A phenylalanine on a loop, next to helices bearing methionine, tyrosine and arginine side chains, marked the site on this target, a glycosyltransferase family 2 protein from Hyphomicrobiales. The binder was a nanobody (VHH), numbered here sequentially and not by an antibody scheme. All structures and binding effects were computed, and none was measured.

Target sequence: MADRAAMGTWMQKTGMQRKTASDRGERISVVIPAFNAEKYLAEAIGSVRRQSFPAAEIVVVDDGSTDRTAEIAKRFSGVTYVRQANAGVAAALNHGVRVARGDLIAFLSADDIWCDDKLALQRAALEGAASRLVFGHMLHFLSPELAPEEARGLVCPPDPMPAFSAGTMLTRLDTFRGIGELNETFAVGEFMDWYGRARDAGAEIVMLDAVVSRRRVHLGNQSTKALRQKSYAPVLKALIDRRRAAKTT

Starting nanobody: EVQLVESGGGVVQPGGSLRLSCAASGFTFSSYSMEWVRQAPGKGPEWVSSINAYGDTTLYADSVKGRFTISRDNSKNTLYLQMNSLRPEDTALYYCARGLPGMDEPSPGFYDYSSQGTLVTVSS

A model of the two together, with the target as the first chain:
């Protein structure tokens, strides 16, 4: 064992940088909304636990699941599990934000996976900014349990794409709360509405080139397409109305 | 350099049809929601239609629903607007715009780059 290397390694591993980063209020709360998520929730939680910059807490908000979602979430030590009557993804996200105790907030869909360096890269890009939203690229992948004929019927874009979604965002918790809650009357498009309000409030937007999230392609995605089209009208109206009000004022 | 170049405008009589095209370059077209926006003389911009990155979800303003069809060909980096049953109130400068990337839903009103526009005049 080299004596200088051991001392230097100890200092780097146990760190002077860790103490400085803690002093900047960089404890990260991760909220995972879950509804009948037994198939993929464990992988989602695992990807948060593998982060090179650790989350300070993981909050799983169970939106009234009837499958093994609760059982799976509770098997993980250090996961905060909360349950609500089924009220949709916006309500589940808002519930997680109310429970969150960190300085920073991030979200992960129960069927997706984060890349190992997501939180580290985004925390670095957020450094010191009070009203900054940091996003990143996502990469689609076919869920490995799909039969070949099922996989051939699904669209899985091969290239990374920049993504403005809750699942790719890191921001300060007080910034999120200052913009306000997601509109719980929206079945889909709740984050797009929130993002619009964030931009109207003057939030600074940063899009990292790095892939930070992997979006799972599976049969559950396809079953919601018709419902999404039908359910989007209220969000569209809200976006149009807000634009007209801004022009009038 | 992001570039959006539209074509297909012109003068048409009420009840006629036109097809607008928008050629995109300088970015990964297939990652972005795309929009058509119009600006009538003396009016502010009006959102017309949006399409998600995959081309499978479309939205329309009530004023054009049933008459206009948005589409895209990601292999050709081209966005389209088929305009049928045109009315005098459809007269406007029409331009395409790049919306938000990486969403399943179209992103109406969230654009960062737009084309210069092509004039559509509907008059008898």
């Amino acid at each position: 064992m080299a004596d200088r290397a051991a001392m230097g390694t100890w200092m780097q591993k146990t760190g002077m940088q860790r103490k400085t980063a803690s002093d900047r209020g960089e404890r990260i709360s991760v909220v995972i909304p879950a509804f009948n998520a037994e198939k993929y929730l464990a992988e989602a939680i695992g990807s948060v636990r593998r982060q090179s910059f650790p989350a300070a807490e993981i909050v799983v908000v169970d939106d009234g699941s009837t499958d093994r979602t609760a059982e799976i979430a509770k098997r993980f030590s250090g996961v905060t599990y909360v349950r609500q009557a089924n009220a949709g993804v916006a309500a589940a996200l808002n519930h997680g934000v109310r429970v969150a105790r960190g300085d920073l907030i991030a979200f992960l869909s129960a069927d997706d996976i984060w890349c190992d360096d997501k939180l580290a890269l985004q925390r670095a890009a957020l450094e010191g900014a009070a009203s900054r939203l940091v996003f990143g690229h996502m990469l689609h992948f076919l869920s490995p349990e799909l039969a070949p004929e099922e996989a051939r019927g699904l669209v899985c874009p091969p290239d990374p794409m920049p993504a403005f979604s809750a699942g790719t965002m890191l921001t300060r918790l007080d910034t999120f709360r200052g913009i306000g809650e997601l509109n719980e009357t929206f079945a889909v498009g709740e984050f797009m509405d929130w993002y619009g309000r964030a931009r109207d409030a003057g939030a600074e937007i940063v899009m990292l080139d790095a892939v930070v999230s992997r979006r799972r392609v599976h049969l559950g995605n396809q079953s919601t397409k018709a419902l999404r089209q039908k359910s989007y009208a209220p969000v569209l109206k809200a976006l149009i109305d807000r634009r007209r009000a801004a022009k009038t004022t | 350099e992001v570039q959006l170049v539209e074509s297909g405008g012109g003068v048409v009589q009420p009840g006629g049809s036109l097809r607008l095209s928008c050629a995109a370059s300088g970015f990964t077209f297939s990652s972005y929601s795309m929009e058509w926006v119009r600006q009538a003389p003396g009016k502010g911009p009006e959102w017309v239609s949006s399409i998600n990155a995959y081309g499978d979800t479309t939205l329309y303003a009530d004023s054009v629903k049933g008459r206009f069809t948005i589409s895209r060909d990601n292999s050709k980096n081209t966005l389209y607007l088929q305009m049928n049953s045109l009315r005098p109130e459809d007269t406007a400068l029409y331009y395409c715009a790049r919306g938000l990337p990486g969403m399943d839903e179209p992103s109406p009103g969230f654009y960062d780059y737009s084309s210069q526009g092509t004039l559509v005049t509907v008059s008898s």

## Position 103

With glycine in place of Met103, the nanobody ranked better than the start and became the working design. The methionine had rested against target Phe164 and Met192, whereas glycine only grazed target Met161. Binder Leu100 now reached target Met192, and binder Glu105 formed a salt bridge with target Arg228, although a backbone hydrogen bond to target Phe164 was lost. Removing the side chain may have let the loop settle more favorably.

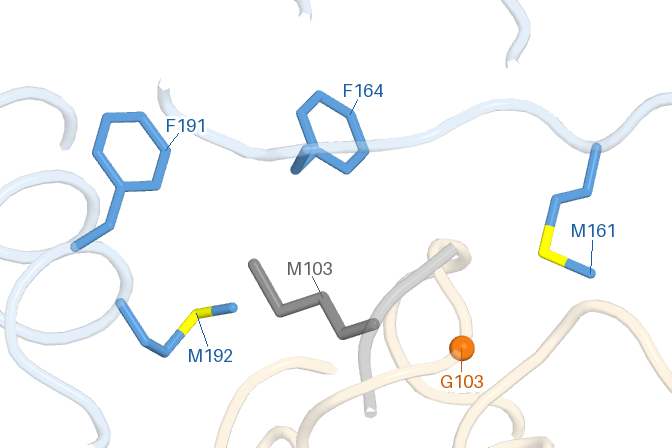
Glycine in place of Met103 near target Met161, Phe164 and Met192, with the old side chain gray, the new residue orange and target residues blue. Dashes in these pictures mark polar contacts in a single prediction; the description keeps to bonds found in a majority of the models.

## Positions 100 and 105

Phenylalanine in place of Leu100, together with tyrosine in place of Glu105, ranked far worse. The phenylalanine kept target Phe164 and Tyr195 but lost Met192. The tyrosine lay against target Val188, Gly189, Arg228 and Tyr232, with no charge to sustain the salt bridge. Either mutation could have been responsible.

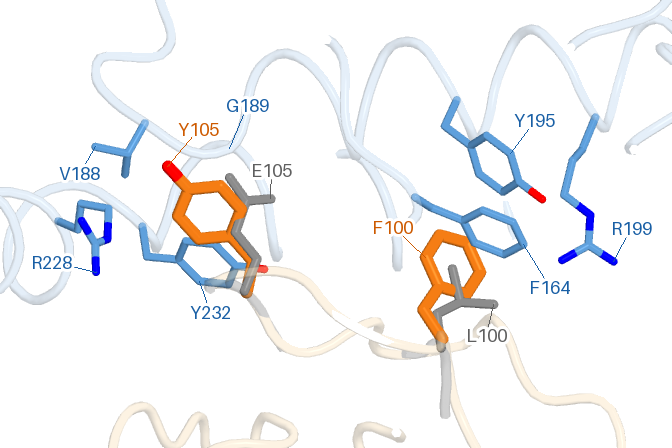
Phenylalanine in place of Leu100 and tyrosine in place of Glu105, with target Phe164, Tyr195, Arg228 and Tyr232.

## Serine at 54

Serine in place of Tyr54 was predicted to destabilize the complex greatly. The tyrosine had hydrogen-bonded to target His140 and packed against both it and Pro157, while serine only brushed target Val155. In this pose, a short side chain apparently could not span the gap.

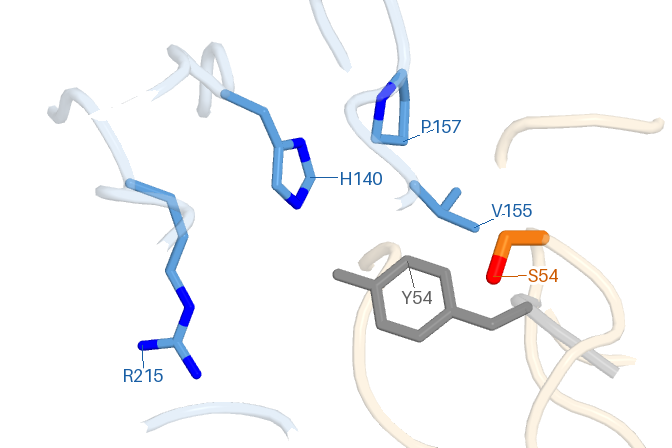
Serine in place of Tyr54, beside target His140, Val155 and Pro157.

## Tryptophan at 56

The candidate with tryptophan in place of Asp56 ranked far worse. It exchanged a salt bridge to target Lys225 for packing against target Val155 and Gln222. The new contacts probably did not offset the lost charge pair or the cost of fitting a bulky ring.

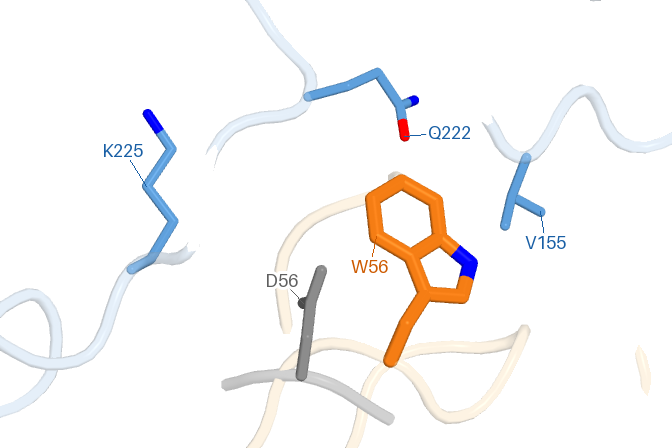
Tryptophan in place of Asp56, near target Val155, Gln222 and Lys225.

## Alanine at 54

Alanine in place of Tyr54 ranked far worse than the working design. Its methyl group scarcely reached target Pro157, and the hydrogen bond to target His140 disappeared, although binder Asp104 formed one instead. As with serine, the missing ring was the likely cost.

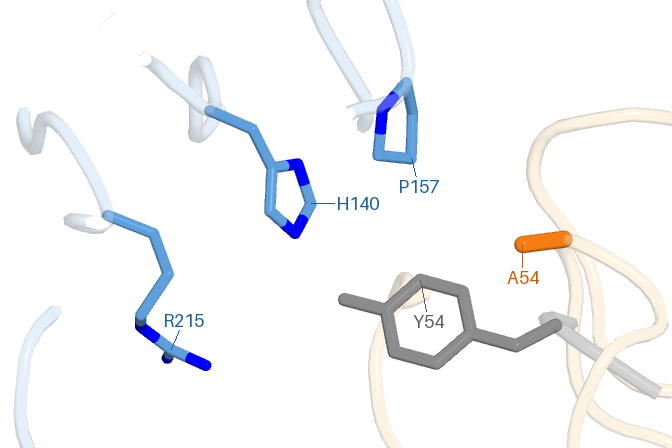
Alanine in place of Tyr54, with target His140, Pro157 and Arg215.

## Positions 105 and 109

Combining valine in place of Glu105 with isoleucine in place of Gly109 was predicted to destabilize the complex. Valine still met target Tyr232 but could not pair with Arg228. Isoleucine packed against target Leu239, Ile240 and Arg243, where glycine had made little contact. The lost salt bridge may have outweighed this packing, though neither mutation was tried alone.

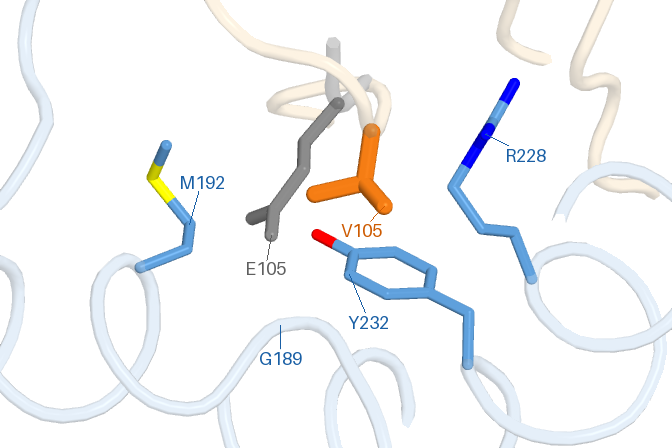
Valine in place of Glu105, near target Arg228 and Tyr232.

## Position 112

With isoleucine in place of Asp112, the candidate ranked far worse. The aspartate had made no consistent contact with the target, and the mutant could not be placed reliably on it. Contacts therefore did not explain the result.

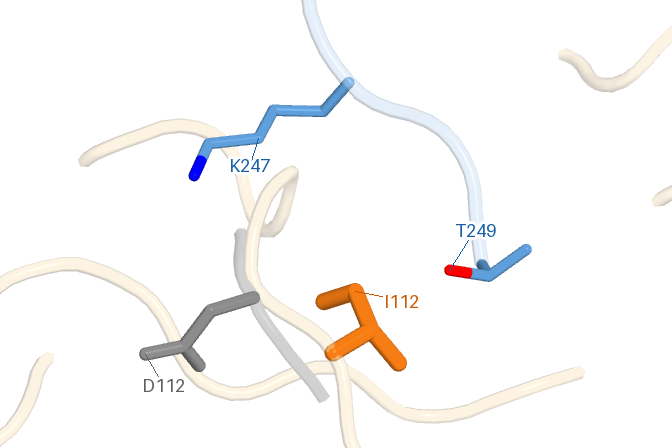
Isoleucine in place of Asp112, overlaid on the working design's pose, with target Lys247 and Thr249.

## Glutamine at 105

Glutamine in place of Glu105 ranked worse. Similar in size but neutral, it packed against target Tyr232 and hydrogen-bonded to it, while binder Asp104 took over the salt bridge to target Arg228. Binder Thr58 also lost its backbone hydrogen bond to target Gln229. The comparison suggested that negative charge was useful at binder position 105 itself.

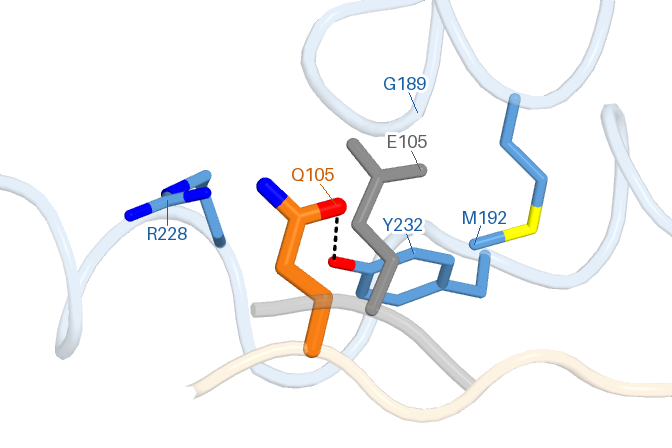
Glutamine in place of Glu105, beside target Met192, Arg228 and Tyr232.

## Position 102

Phenylalanine in place of Gly102 was predicted to stabilize the complex, and it joined Gly103 in the working design. Glycine had offered a backbone hydrogen bond to target Pro162. The ring instead nestled against target Phe164, Met192 and Tyr195, probably burying more of this hydrophobic patch. The pose shifted, and binder Pro101 regained its backbone hydrogen bond with target Phe164, while binder Tyr54 stopped packing against target His140.

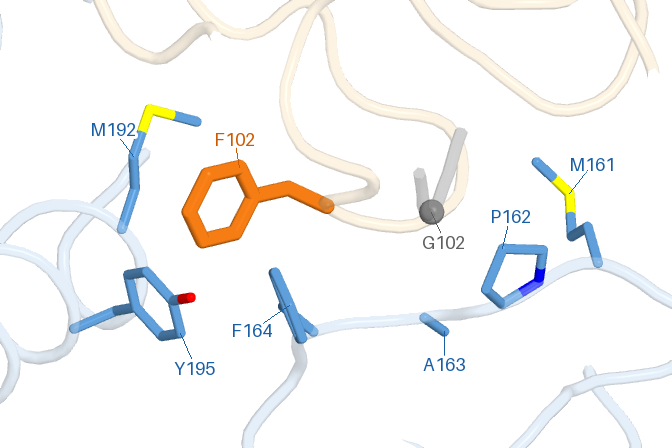
Phenylalanine in place of Gly102, among target Pro162, Phe164, Met192 and Tyr195.

## Positions 53 and 54

Proline in place of Ala53, with alanine in place of Tyr54, left the ranking about the same, and the pair was not kept. Either residue at binder position 53 only skimmed target Met161. Alanine at 54 gave up most of the tyrosine's packing against target Val155, Pro157 and Met161. The ring may have mattered less in the shifted pose, or the proline may have compensated.

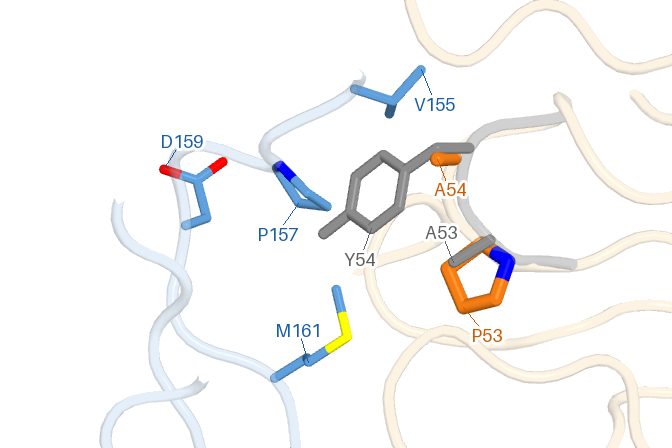
Proline in place of Ala53 and alanine in place of Tyr54, near target Val155, Pro157 and Met161.

## Positions 54 and 101

A candidate carrying tryptophan in place of Tyr54 and valine in place of Pro101 ranked better, and both mutations entered the working design. Tryptophan kept target Val155 and traded Pro157 and Met161 for Lys225. Valine packed against target Met161 and Ala163 instead of Pro162 and Phe164, preserving the backbone hydrogen bond to Phe164. The pose moved, and binder Thr28 gained a hydrogen bond to target Asp159. This candidate alone could not apportion the credit.

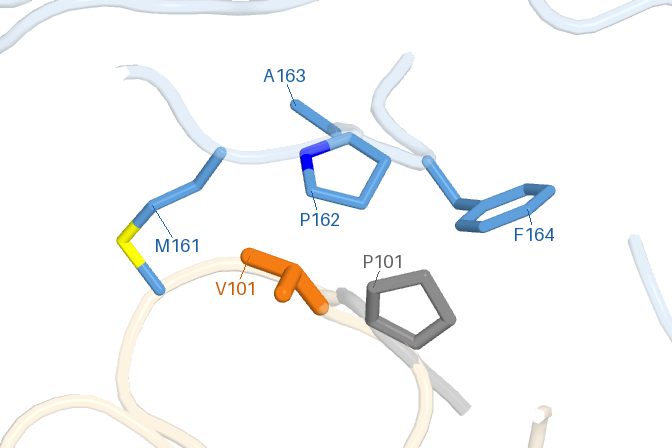
Valine in place of Pro101, along target Met161, Pro162, Ala163 and Phe164.

## Positions 56 and 102

Arginine in place of Asp56 and tyrosine in place of Phe102 were together predicted to destabilize the complex strongly. The aspartate had by now only grazed target Gln229, and arginine lay against target Val155. The tyrosine met target Ser165 in a shifted pose, leaving the phenylalanine's partners Phe164, Phe191, Met192 and Tyr195. A hydroxyl may have suited that nonpolar patch poorly, but a penalty from the arginine could not be excluded.

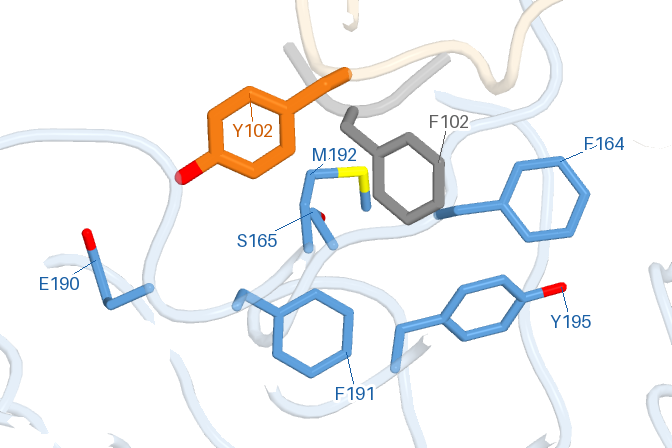
Tyrosine in place of Phe102, with target Phe164, Ser165, Phe191, Met192 and Tyr195.

## Serine at 56

Serine in place of Asp56 made no appreciable difference to the ranking and was not adopted. It had no lasting target contact, but the aspartate had hardly touched target Gln229. With the earlier salt bridge to target Lys225 already gone, there was presumably little to lose.

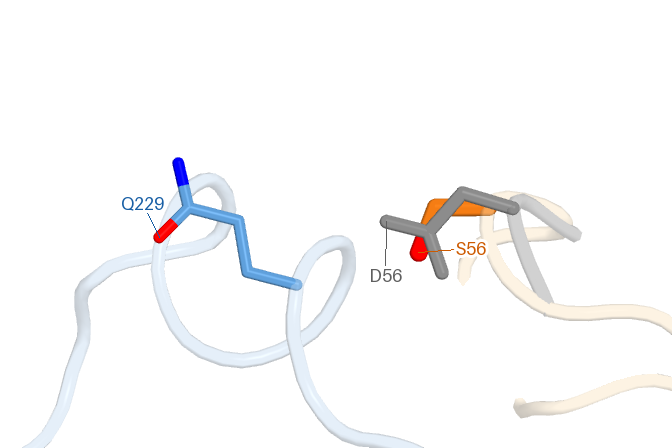
Serine in place of Asp56, near target Gln229.

## Position 101

Restoring proline in place of Val101 ranked worse. The backbone hydrogen bond to target Phe164 survived, but packing moved from target Met161 and Ala163 back to Pro162 and Phe164. As the pose shifted, binder Thr28, Tyr32 and Trp47 lost target Asp159, Met161 and Ile240, respectively. Because binder Trp54 stayed, this isolated a benefit of valine, perhaps through the pose it allowed.

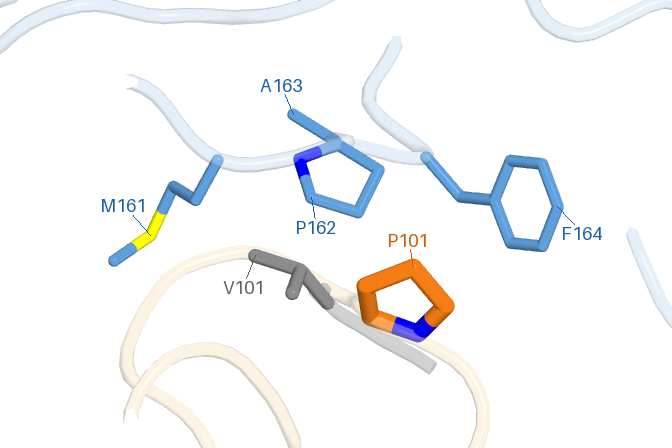
Proline in place of Val101, beside target Met161, Pro162, Ala163 and Phe164.

## Positions 31 and 104

Histidine in place of Ser31, paired with alanine in place of Asp104, was predicted to destabilize the complex. Histidine contacted target Pro157 and Pro158 instead of Met161. Alanine lost the salt bridge to target Arg215 and found no steady partner, although binder Asp56 paired with target Arg228. The broken bridge was a plausible cause, but it was not isolated.

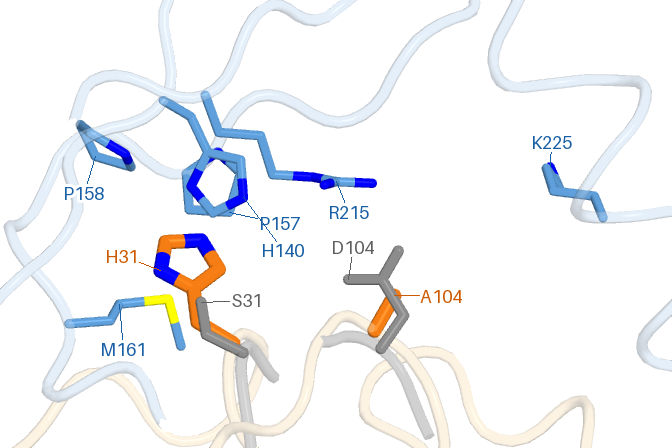
Histidine in place of Ser31 and alanine in place of Asp104, with target Pro157, Pro158, Met161 and Arg215.

## What the predictions favored

The best design carried tryptophan in place of Tyr54, valine in place of Pro101, phenylalanine in place of Gly102 and glycine in place of Met103. It ranked far better than the start, and its interface was predicted with confidence.

Final nanobody: EVQLVESGGGVVQPGGSLRLSCAASGFTFSSYSMEWVRQAPGKGPEWVSSINAWGDTTLYADSVKGRFTISRDNSKNTLYLQMNSLRPEDTALYYCARGLVFGDEPSPGFYDYSSQGTLVTVSS

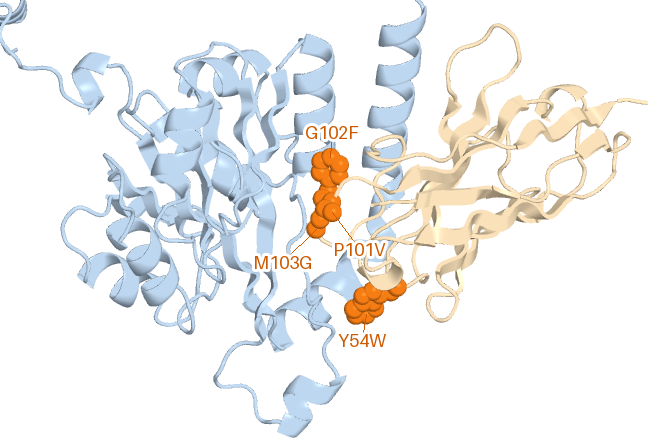
The whole final complex, with the target pale blue, the binder pale orange and side chains that differ from the start as orange spheres.

The predictions favored a binder that covered target Phe164, Phe191, Met192 and Tyr195 with nonpolar side chains: phenylalanine at binder position 102, supported by Leu100 and Phe110. On either side, valine was preferred to proline at 101, and glycine to methionine at 103. Acidic residues at binder positions 104 and 105 matched target Arg215 and Arg228, with clearer evidence for 105. A large aromatic residue was the safest choice at binder position 54, though its value seemed to depend on context.

On the binder, the predictions argued against neutralizing Glu105, putting tryptophan at 56 or replacing Asp112 with isoleucine. Tyrosine at 102 and arginine at 56 were disfavored as a pair. Extra packing did not improve the ranking in any candidate that mutated away a salt bridge.